# Substitutions in a nanobody against a putative glycosyltransferase

The target was a putative glycosyltransferase from Chloroflexota, possibly a single domain of it.

Target sequence: MKLFKGKLALQQRVLPSYRVPFFDLLASHCENGMTLFAGQARSEEMIVSGSTQLAEHVEARNIHLLNGKFYLCYQTGFINWLEKSNPDALIVEANPRYLSTPFAAKWMHKRAKKVIGWGLGIPFSLKGRGVKGEGQKKFR

Starting nanobody, numbered sequentially like the target: QVQLQESGGGLVQAGGSLRLSCAASGNLSSINYMGWYRQAPGKEREFVAAIFRGGNTRYADSVKGRFTISRDNAKNTVYLQMNSLKPEDTAVYYCASIIGKYWGQGTQVTVSS

Structure prediction before any mutation:
């Protein structure tokens, strides 16, 4: 299996415990490690939060807006996290309800770095370069 | 097809220091990282530190500022320098390469009050 030749950053709204083994496995295939940006769910979602070991979790501050089909989320600290981690590629949870994600994608693109969207199904590269073996989703 | 051998454990007073070593042999080209985990009696094994092929390091919050991981590529050996040791650091320390795949036999570290 080939290694990612740099430092990988991955963003999600939340970090459910059942995804921890996958993120630590993914981190083990990054030549300069992996950092993960994720925050807390709303209390009514009853999501059991996890804690990664090899992947470095940085806590996002999630601002939850509205409910149901009008739900939106803004994550503060996203750009600060990118500045401090200075990753070679960024994987984002590709959900149009996440209002902070476009700013992070722009930050990466201004630096000629790849951004990959992850969502329902297969991951994809926003500029034609992908992380091996993971799902992908096209941004609109 | 990777063998890992830990050494350097022992008994030390609180506030003291130890240096653990992990020598790797076998098919080293497949190794992306080498790391340290520890397990205290009655507890689950927990992550301590790792060093990646690219040179980046990762530390658990409980050891940041006290422990330093380093590597000697000529000897294929990774070191864990443990300073300002506390009784809570008492555990069997294991060297690991790929999550769950290659482990050493462990070395005991005991920190007395």
């Amino acid at each position: 299996m080939k290694l990612f030749k740099g430092k990988l950053a991955l963003q999600q709204r939340v970090l459910p415990s059942y995804r921890v083994p996958f993120f630590d496995l993914l981190a083990s295939h990054c030549e300069n490690g992996m950092t993960l940006f994720a925050g807390q769910a709303r209390s009514e979602e009853m999501i059991v939060s996890g804690s990664t070991q090899l992947a470095e979790h940085v806590e996002a501050r999630n601002i939850h807006l509205l409910n149901g089909k009008f739900y939106l989320c803004y994550q503060t600290g996203f750009i600060n996290w990118l500045e401090k981690s200075n990753p070679d590629a960024l994987i984002v949870e590709a959900n149009p309800r996440y209002l902070s994600t476009p700013f992070a994608a722009k930050w990466m693109h201004k630096r000629a770095k790849k951004v990959i969207g992850w969502g329902l199904g297969i991951p994809f590269s926003l500029k034609g370069r992908g992380v091996k073996g993971e799902g992908q989703k096209k941004f609109r | 097809q990777v063998q890992l051998q830990e050494s350097g454990g022992g008994l030390v007073q609180a506030g003291g220091s130890l240096r653990l070593s992990c020598a790797a042999s076998g098919n080293l080209s497949s190794i992306n990282y080498m790391g340290w985990y520890r397990q205290a009696p009655g507890k689950e094994r927990e992550f301590v530190a790792a060093i990646f092929r690219g040179g980046n390091t990762r530390y658990a919050d409980s050891v940041k500022g006290r422990f330093t991981i380093s590597r000697d590529n000529a000897k294929n050996t990774v070191y864990l320098q443990m300073n300002s040791l506390k009784p809570e650091d008492t555990a069997v320390y294991y060297c690991a390469s790929i999550i769950g795949k290659y482990w050493g036999q462990g070395t005991q570290v005991t920190v007395s009050s």

All structures and binding effects were computed with a model, not measured.

## N to K at position 32, Y to A at 33, G to K at 54

In the starting binder, the first template, CDR1 residue N32 touched target L3 and hydrogen-bonded to the backbone of target S28 and C30. Y33 lay against target S28 and L54, while G54 in CDR2 made a backbone hydrogen bond with target E31.

The modelled interface deteriorated sharply. Binder K54 gained a salt bridge to target E31, but K32 lost the hydrogen bonds and A33 had no lasting contact. The new charge pair apparently could not compensate.

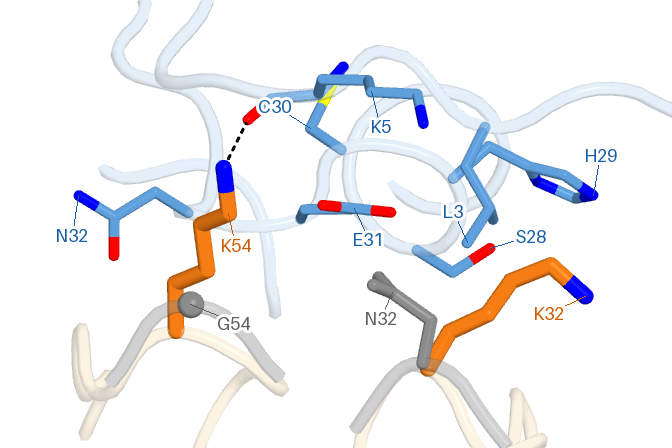
N to K at 32 and G to K at 54 near target S28, C30 and E31, with old side chains gray, new ones orange and target residues blue. The close-ups each come from a single predicted structure, whose polar contacts are dashed; the text follows the consensus of the predictions, so the two can differ.

## N to S at position 56, I to D at 98, I to L at 99

Binder N56 in CDR2 hydrogen-bonded with target N32. In CDR3, I98 had no steady contact, and I99 touched target D24, S28 and L54.

This mutant scored above the template and replaced it. S56 still bonded to target N32, D98 stayed unengaged, and L99 exchanged target L54 for L25. Binder K64 also formed a salt bridge with target E56. Leucine may suit the target helix better, though no substitution was tested alone.

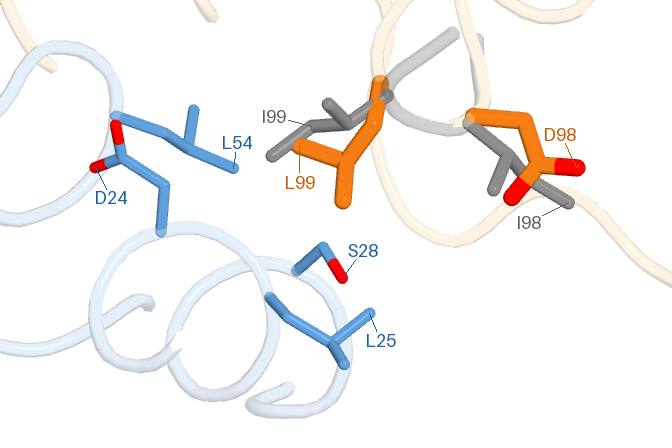
I to L at 99 and I to D at 98, with target D24, L25, S28 and L54.

## A to G at position 50, S to P at 56

Binder A50 in CDR2 grazed target L54, and S56 hydrogen-bonded to target N32.

The pair was predicted to destabilize the complex. G50 lost its contact, and P56 touched target N32 without bonding to it. Proline has neither a hydroxyl nor a backbone NH, which probably contributed.

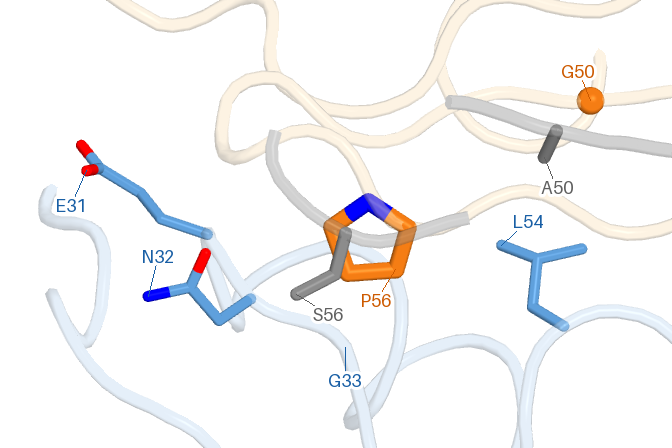
S to P at 56 and A to G at 50, with target N32 and L54.

## G to D at position 55, R to Y at 58

In CDR2, binder G55 brushed target E31 and N32. R58 hydrogen-bonded to the backbone of target Q53, L54 and A55 and lay against E56.

The mutant was expected to be a much weaker binder. Y58 packed against target L54 and E56 but lost the hydrogen bonds, while D55 only skimmed target N32. Removing a positive charge and adding a negative one may also be unfavorable near these glutamates.

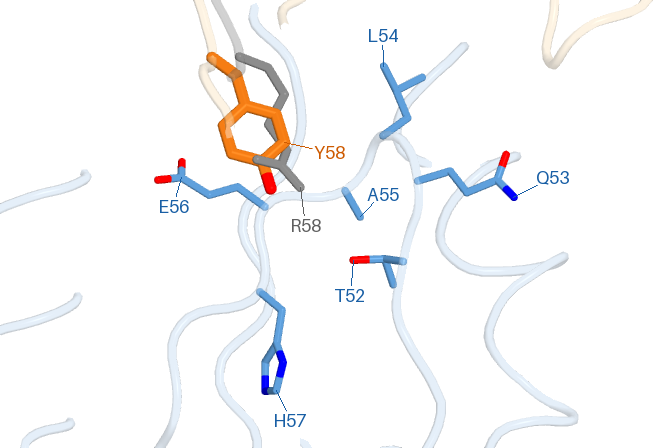
R to Y at 58 beside target Q53 through E56.

## G to S at position 54, R to K at 58, L to G at 99

Binder G54 and R58 bonded to the target backbone at E31 and at Q53 through A55, respectively. L99 rested on target D24, L25 and S28.

The combination was predicted to be severely damaging, and no reliable pose emerged. Glycine removed the side chain covering the helix, but the loss could not be assigned to one substitution.

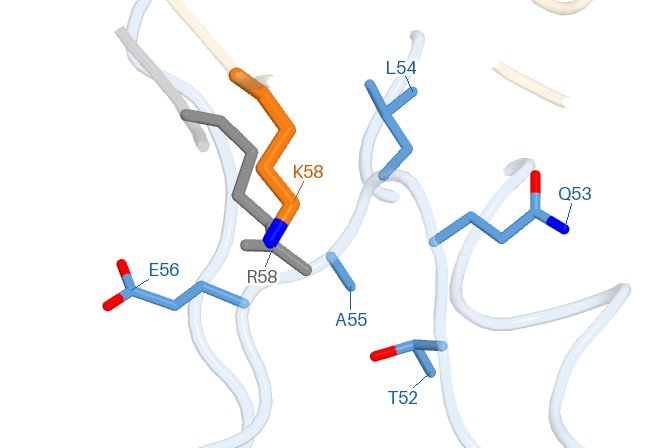
R to K at 58 with target Q53 through E56.

## Y to S at position 33, R to Q at 58, L to W at 99

Binder Y33 covered target S28 and L54, R58 bonded to the backbone of target Q53 through A55, and L99 lay along the helix.

The modelled interface deteriorated. S33 lost contact, Q58 kept its bond only to target Q53, and W99 touched target D24, Q53 and L54, leaving L25 and S28. Tryptophan apparently could not offset the lost packing and hydrogen bonds.

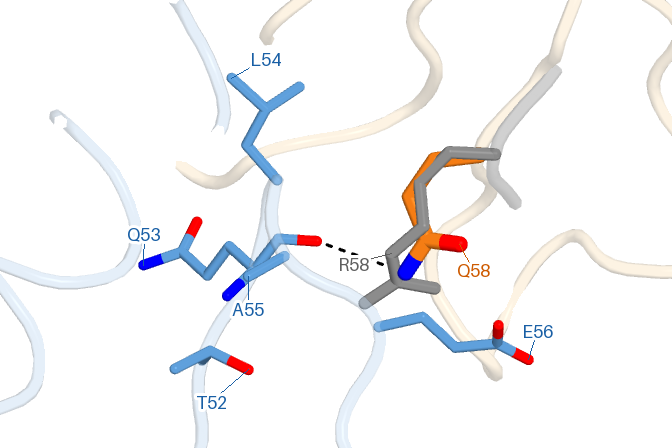
R to Q at 58 near target Q53, L54 and E56.

## R to F at position 53, S to I at 56

Binder R53 in CDR2 touched target L3, and S56 hydrogen-bonded to target N32.

This mutant scored far below the template. F53 lay against target E31, and I56 met target N32 without hydrogen bonds. Nonpolar side chains seemed poorly matched to this polar loop.

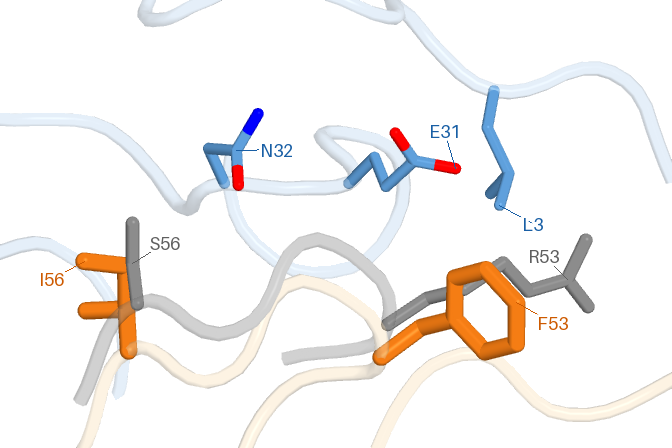
S to I at 56 and R to F at 53, with target L3, E31 and N32.

## Y to Q at position 33, R to H at 58, L to W at 99

Binder Y33 and L99 flanked target S28, while R58 held the backbone of target Q53 through A55.

The substitutions were predicted to destabilize the complex greatly, and the model could not place the mutant confidently. Losing both the tyrosine ring and arginine's reach was a plausible cause.

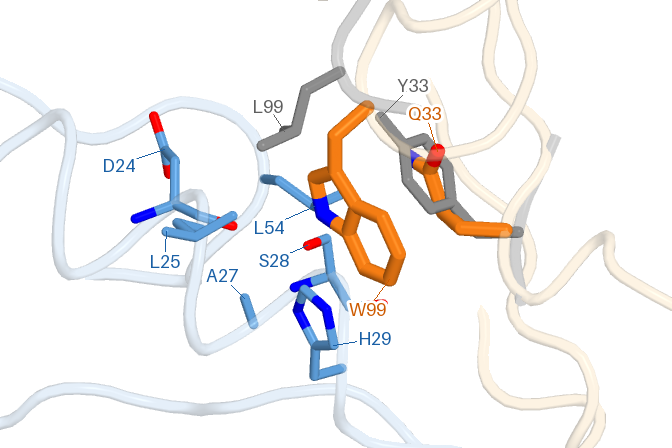
L to W at 99 and Y to Q at 33 near target S28 and L54, superimposed on the template's pose.

## N to Y at position 32, G to S at 54, R to M at 58

Binder N32, G54 and R58 all hydrogen-bonded to the target backbone: at S28 and C30, at E31, and at Q53 through A55, respectively.

Far weaker binding was expected, and the pose was uncertain. Methionine cannot donate arginine's hydrogen bonds, and tyrosine may be too bulky to replace asparagine.

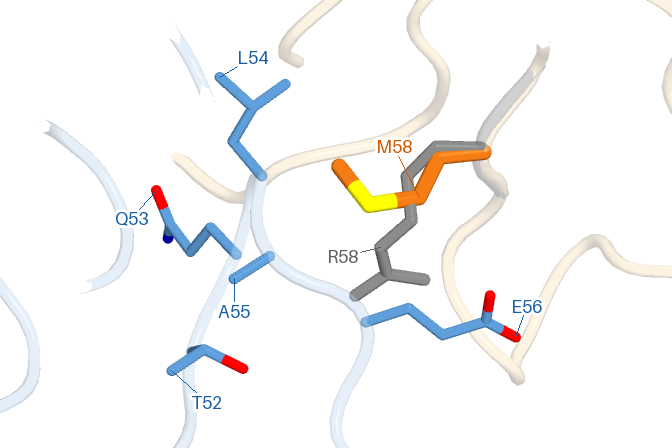
R to M at 58 near target Q53 through E56, overlaid on the template's pose.

## M to I at position 34, A to P at 50

Binder M34 in CDR1 had no steady target contact, and A50 only just reached target L54.

The pair was predicted to be advantageous, and the mutant became the template. P50 packed against target L54, although R58 lost its bond to that residue and K64 its salt bridge to target E56. Proline's nonpolar ring probably complemented the leucine, but I34, still out of contact, may have helped indirectly.

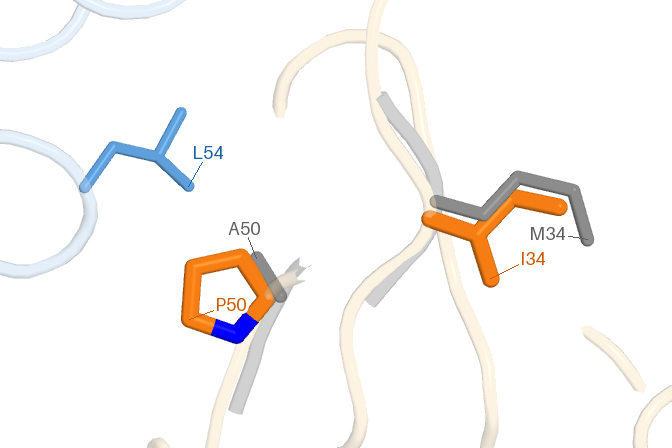
A to P at 50 and M to I at 34, with target L54.

## S to R at position 29, G to Y at 55, S to I at 56

Binder S29 in CDR1 brushed target M1, G55 grazed target N32, and S56 hydrogen-bonded to that asparagine.

The mutant scored far below the new template, with no dependable pose. Loss of the serine hydroxyl at 56, or crowding by the larger residues, could have been responsible.

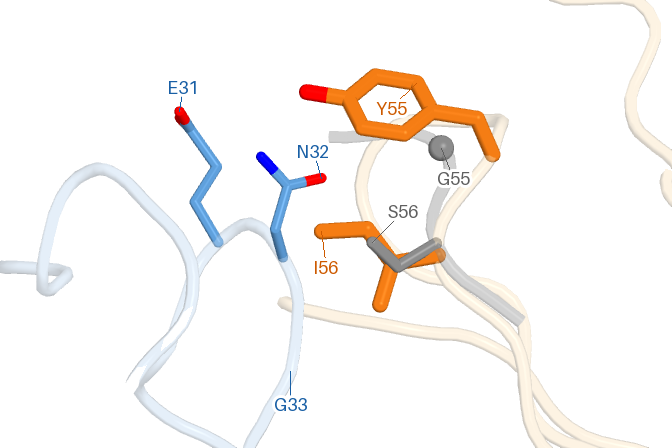
S to I at 56 and G to Y at 55 near target E31 through G33, superimposed on the template's pose.

## I to L at position 31, N to D at 32

Binder I31 in CDR1 skimmed target M1. Binder N32 touched target L3 and S28 and bonded to the backbone of S28 and C30.

The modelled interface deteriorated markedly. L31 had no lasting contact. D32 kept the packing but traded the backbone bonds for one to target H29. Aspartate has asparagine's shape without its NH2 donor, suggesting that shape alone was insufficient.

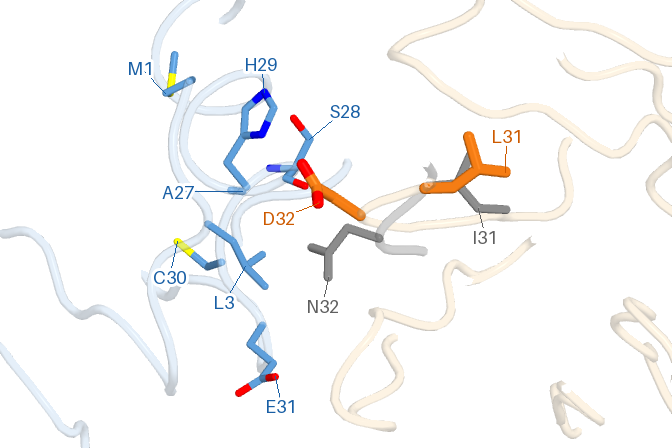
N to D at 32 and I to L at 31, with target M1 and S28 through C30.

## R to Q at position 53, G to T at 54

Binder R53 lay against target E31, to which G54 was bonded backbone to backbone.

This pair was predicted to be highly damaging and gave no trustworthy pose. Glutamine removed a charge complementary to the glutamate, and branched threonine may have strained the turn.

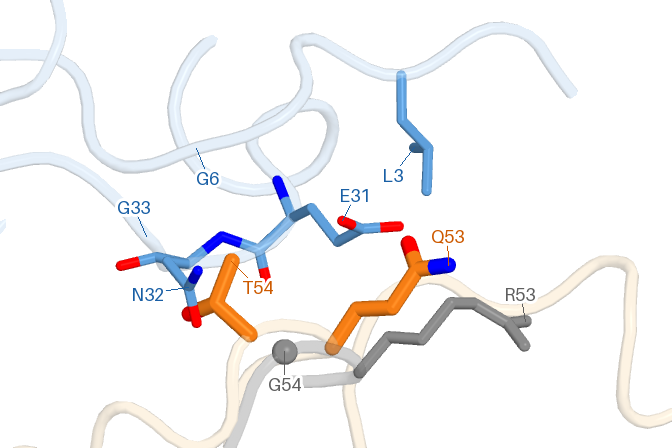
G to T at 54 and R to Q at 53 near target E31, overlaid on the template's pose.

## N to S at position 32, G to A at 54

Binder N32 bonded to the backbone of target S28 and C30, and G54 to that of target E31.

The mutant was expected to be a weaker binder. A54 preserved the backbone bond, and R53 gained a salt bridge to target E31. However, S32 bonded only to target S28, probably being too short to reach C30 as well.

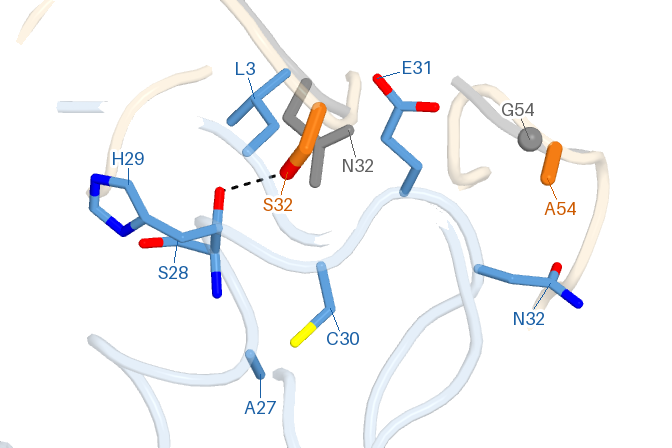
N to S at 32 and G to A at 54, with target S28, C30 and E31.

## N to I at position 32, F to V at 52

Binder N32 anchored the backbone of target S28 and C30, while F52 in CDR2 covered target N32 and G33.

Strong destabilization was predicted, and the binding geometry remained unresolved. Isoleucine offers no side-chain hydrogen bonds, and valine likely covers less of the loop than phenylalanine.

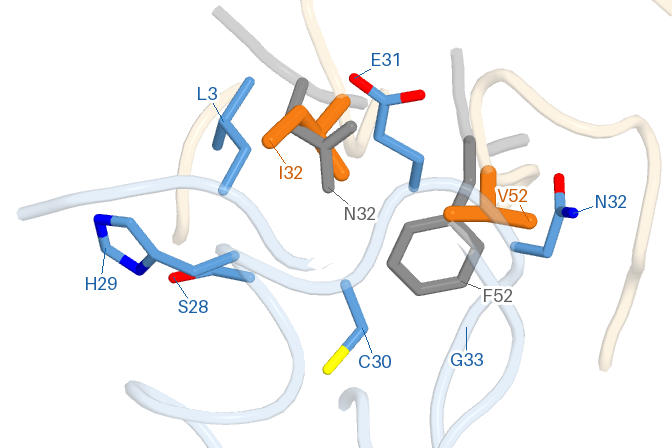
N to I at 32 and F to V at 52, with target S28, C30, N32 and G33.

## F to Y at position 52, S to I at 56

Binder F52 rested on target N32 and G33, and S56 hydrogen-bonded to target N32.

The mutant scored far below the template. Y52 left target N32 and bonded to the backbone of target L54, while I56 made no hydrogen bonds. Every mutant carrying I56 fared badly, casting suspicion on it without clearing tyrosine.

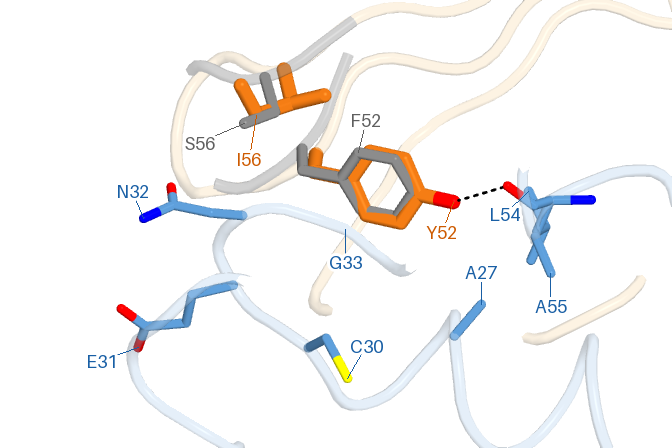
F to Y at 52 and S to I at 56, with target N32, G33 and L54.

## G to S at position 54, R to K at 58

Binder G54 bonded to the backbone of target E31. R58 bonded to that of target Q53 and touched E56.

Even these conservative substitutions were predicted to be very damaging. S54 added hydrogen bonds to target E31 and N32, and K58 kept the bond to target Q53, although binder F52 and S56 lost some contact with target N32. The contacts did not readily explain so large a drop.

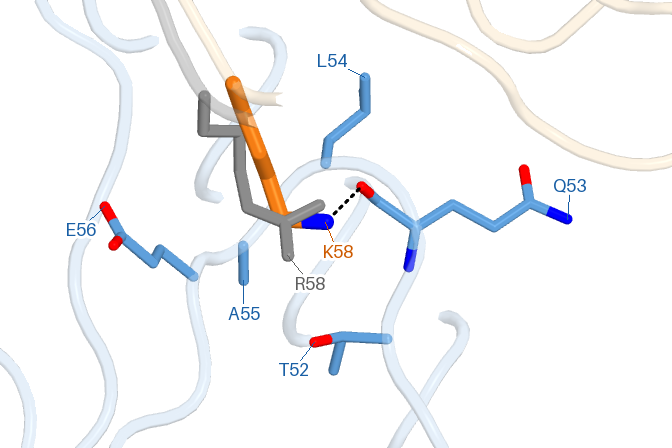
R to K at 58 against target Q53 through E56.

## What the predictions favor

The best design carried I34, P50, S56, D98 and L99. It scored far above the starting nanobody and had a confidently modelled interface.

Final sequence: QVQLQESGGGLVQAGGSLRLSCAASGNLSSINYIGWYRQAPGKEREFVAPIFRGGSTRYADSVKGRFTISRDNAKNTVYLQMNSLKPEDTAVYYCASDLGKYWGQGTQVTVSS

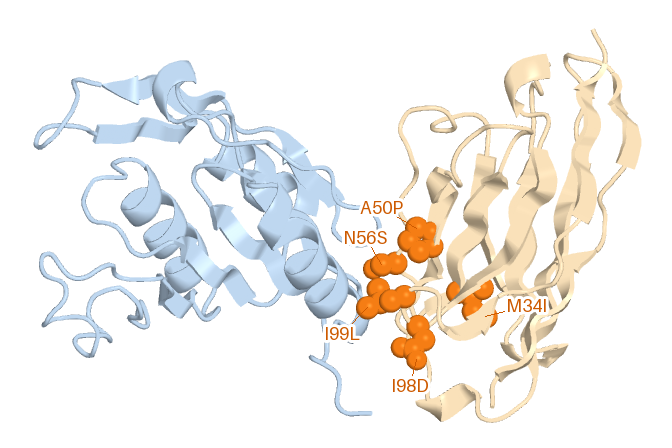
The whole final complex, with the target pale blue, the binder pale orange and the changed side chains as orange spheres.

The predictions favor nonpolar packing around target L54, supplied by binder Y33, P50 and framework F47, with L99 against target L25 and S28 and F52 over target N32 and G33. They also favor well-placed hydrogen bonds: binder N32 to the backbone of target S28 and C30, G54 to the backbone of target E31, S56 to target N32, and R58 to the backbone of target Q53. Binder R53 provides a positive neighbor for target E31.

Every mutant that replaced binder N32, Y33, G54 or R58 scored below its template, as did those with a nonpolar residue at 56. Because substitutions came in groups, their individual costs remain inferences. The predictions nevertheless argue against shrinking the aromatic residues, adding a side chain at 54, or trading these hydrogen bonds for bulk.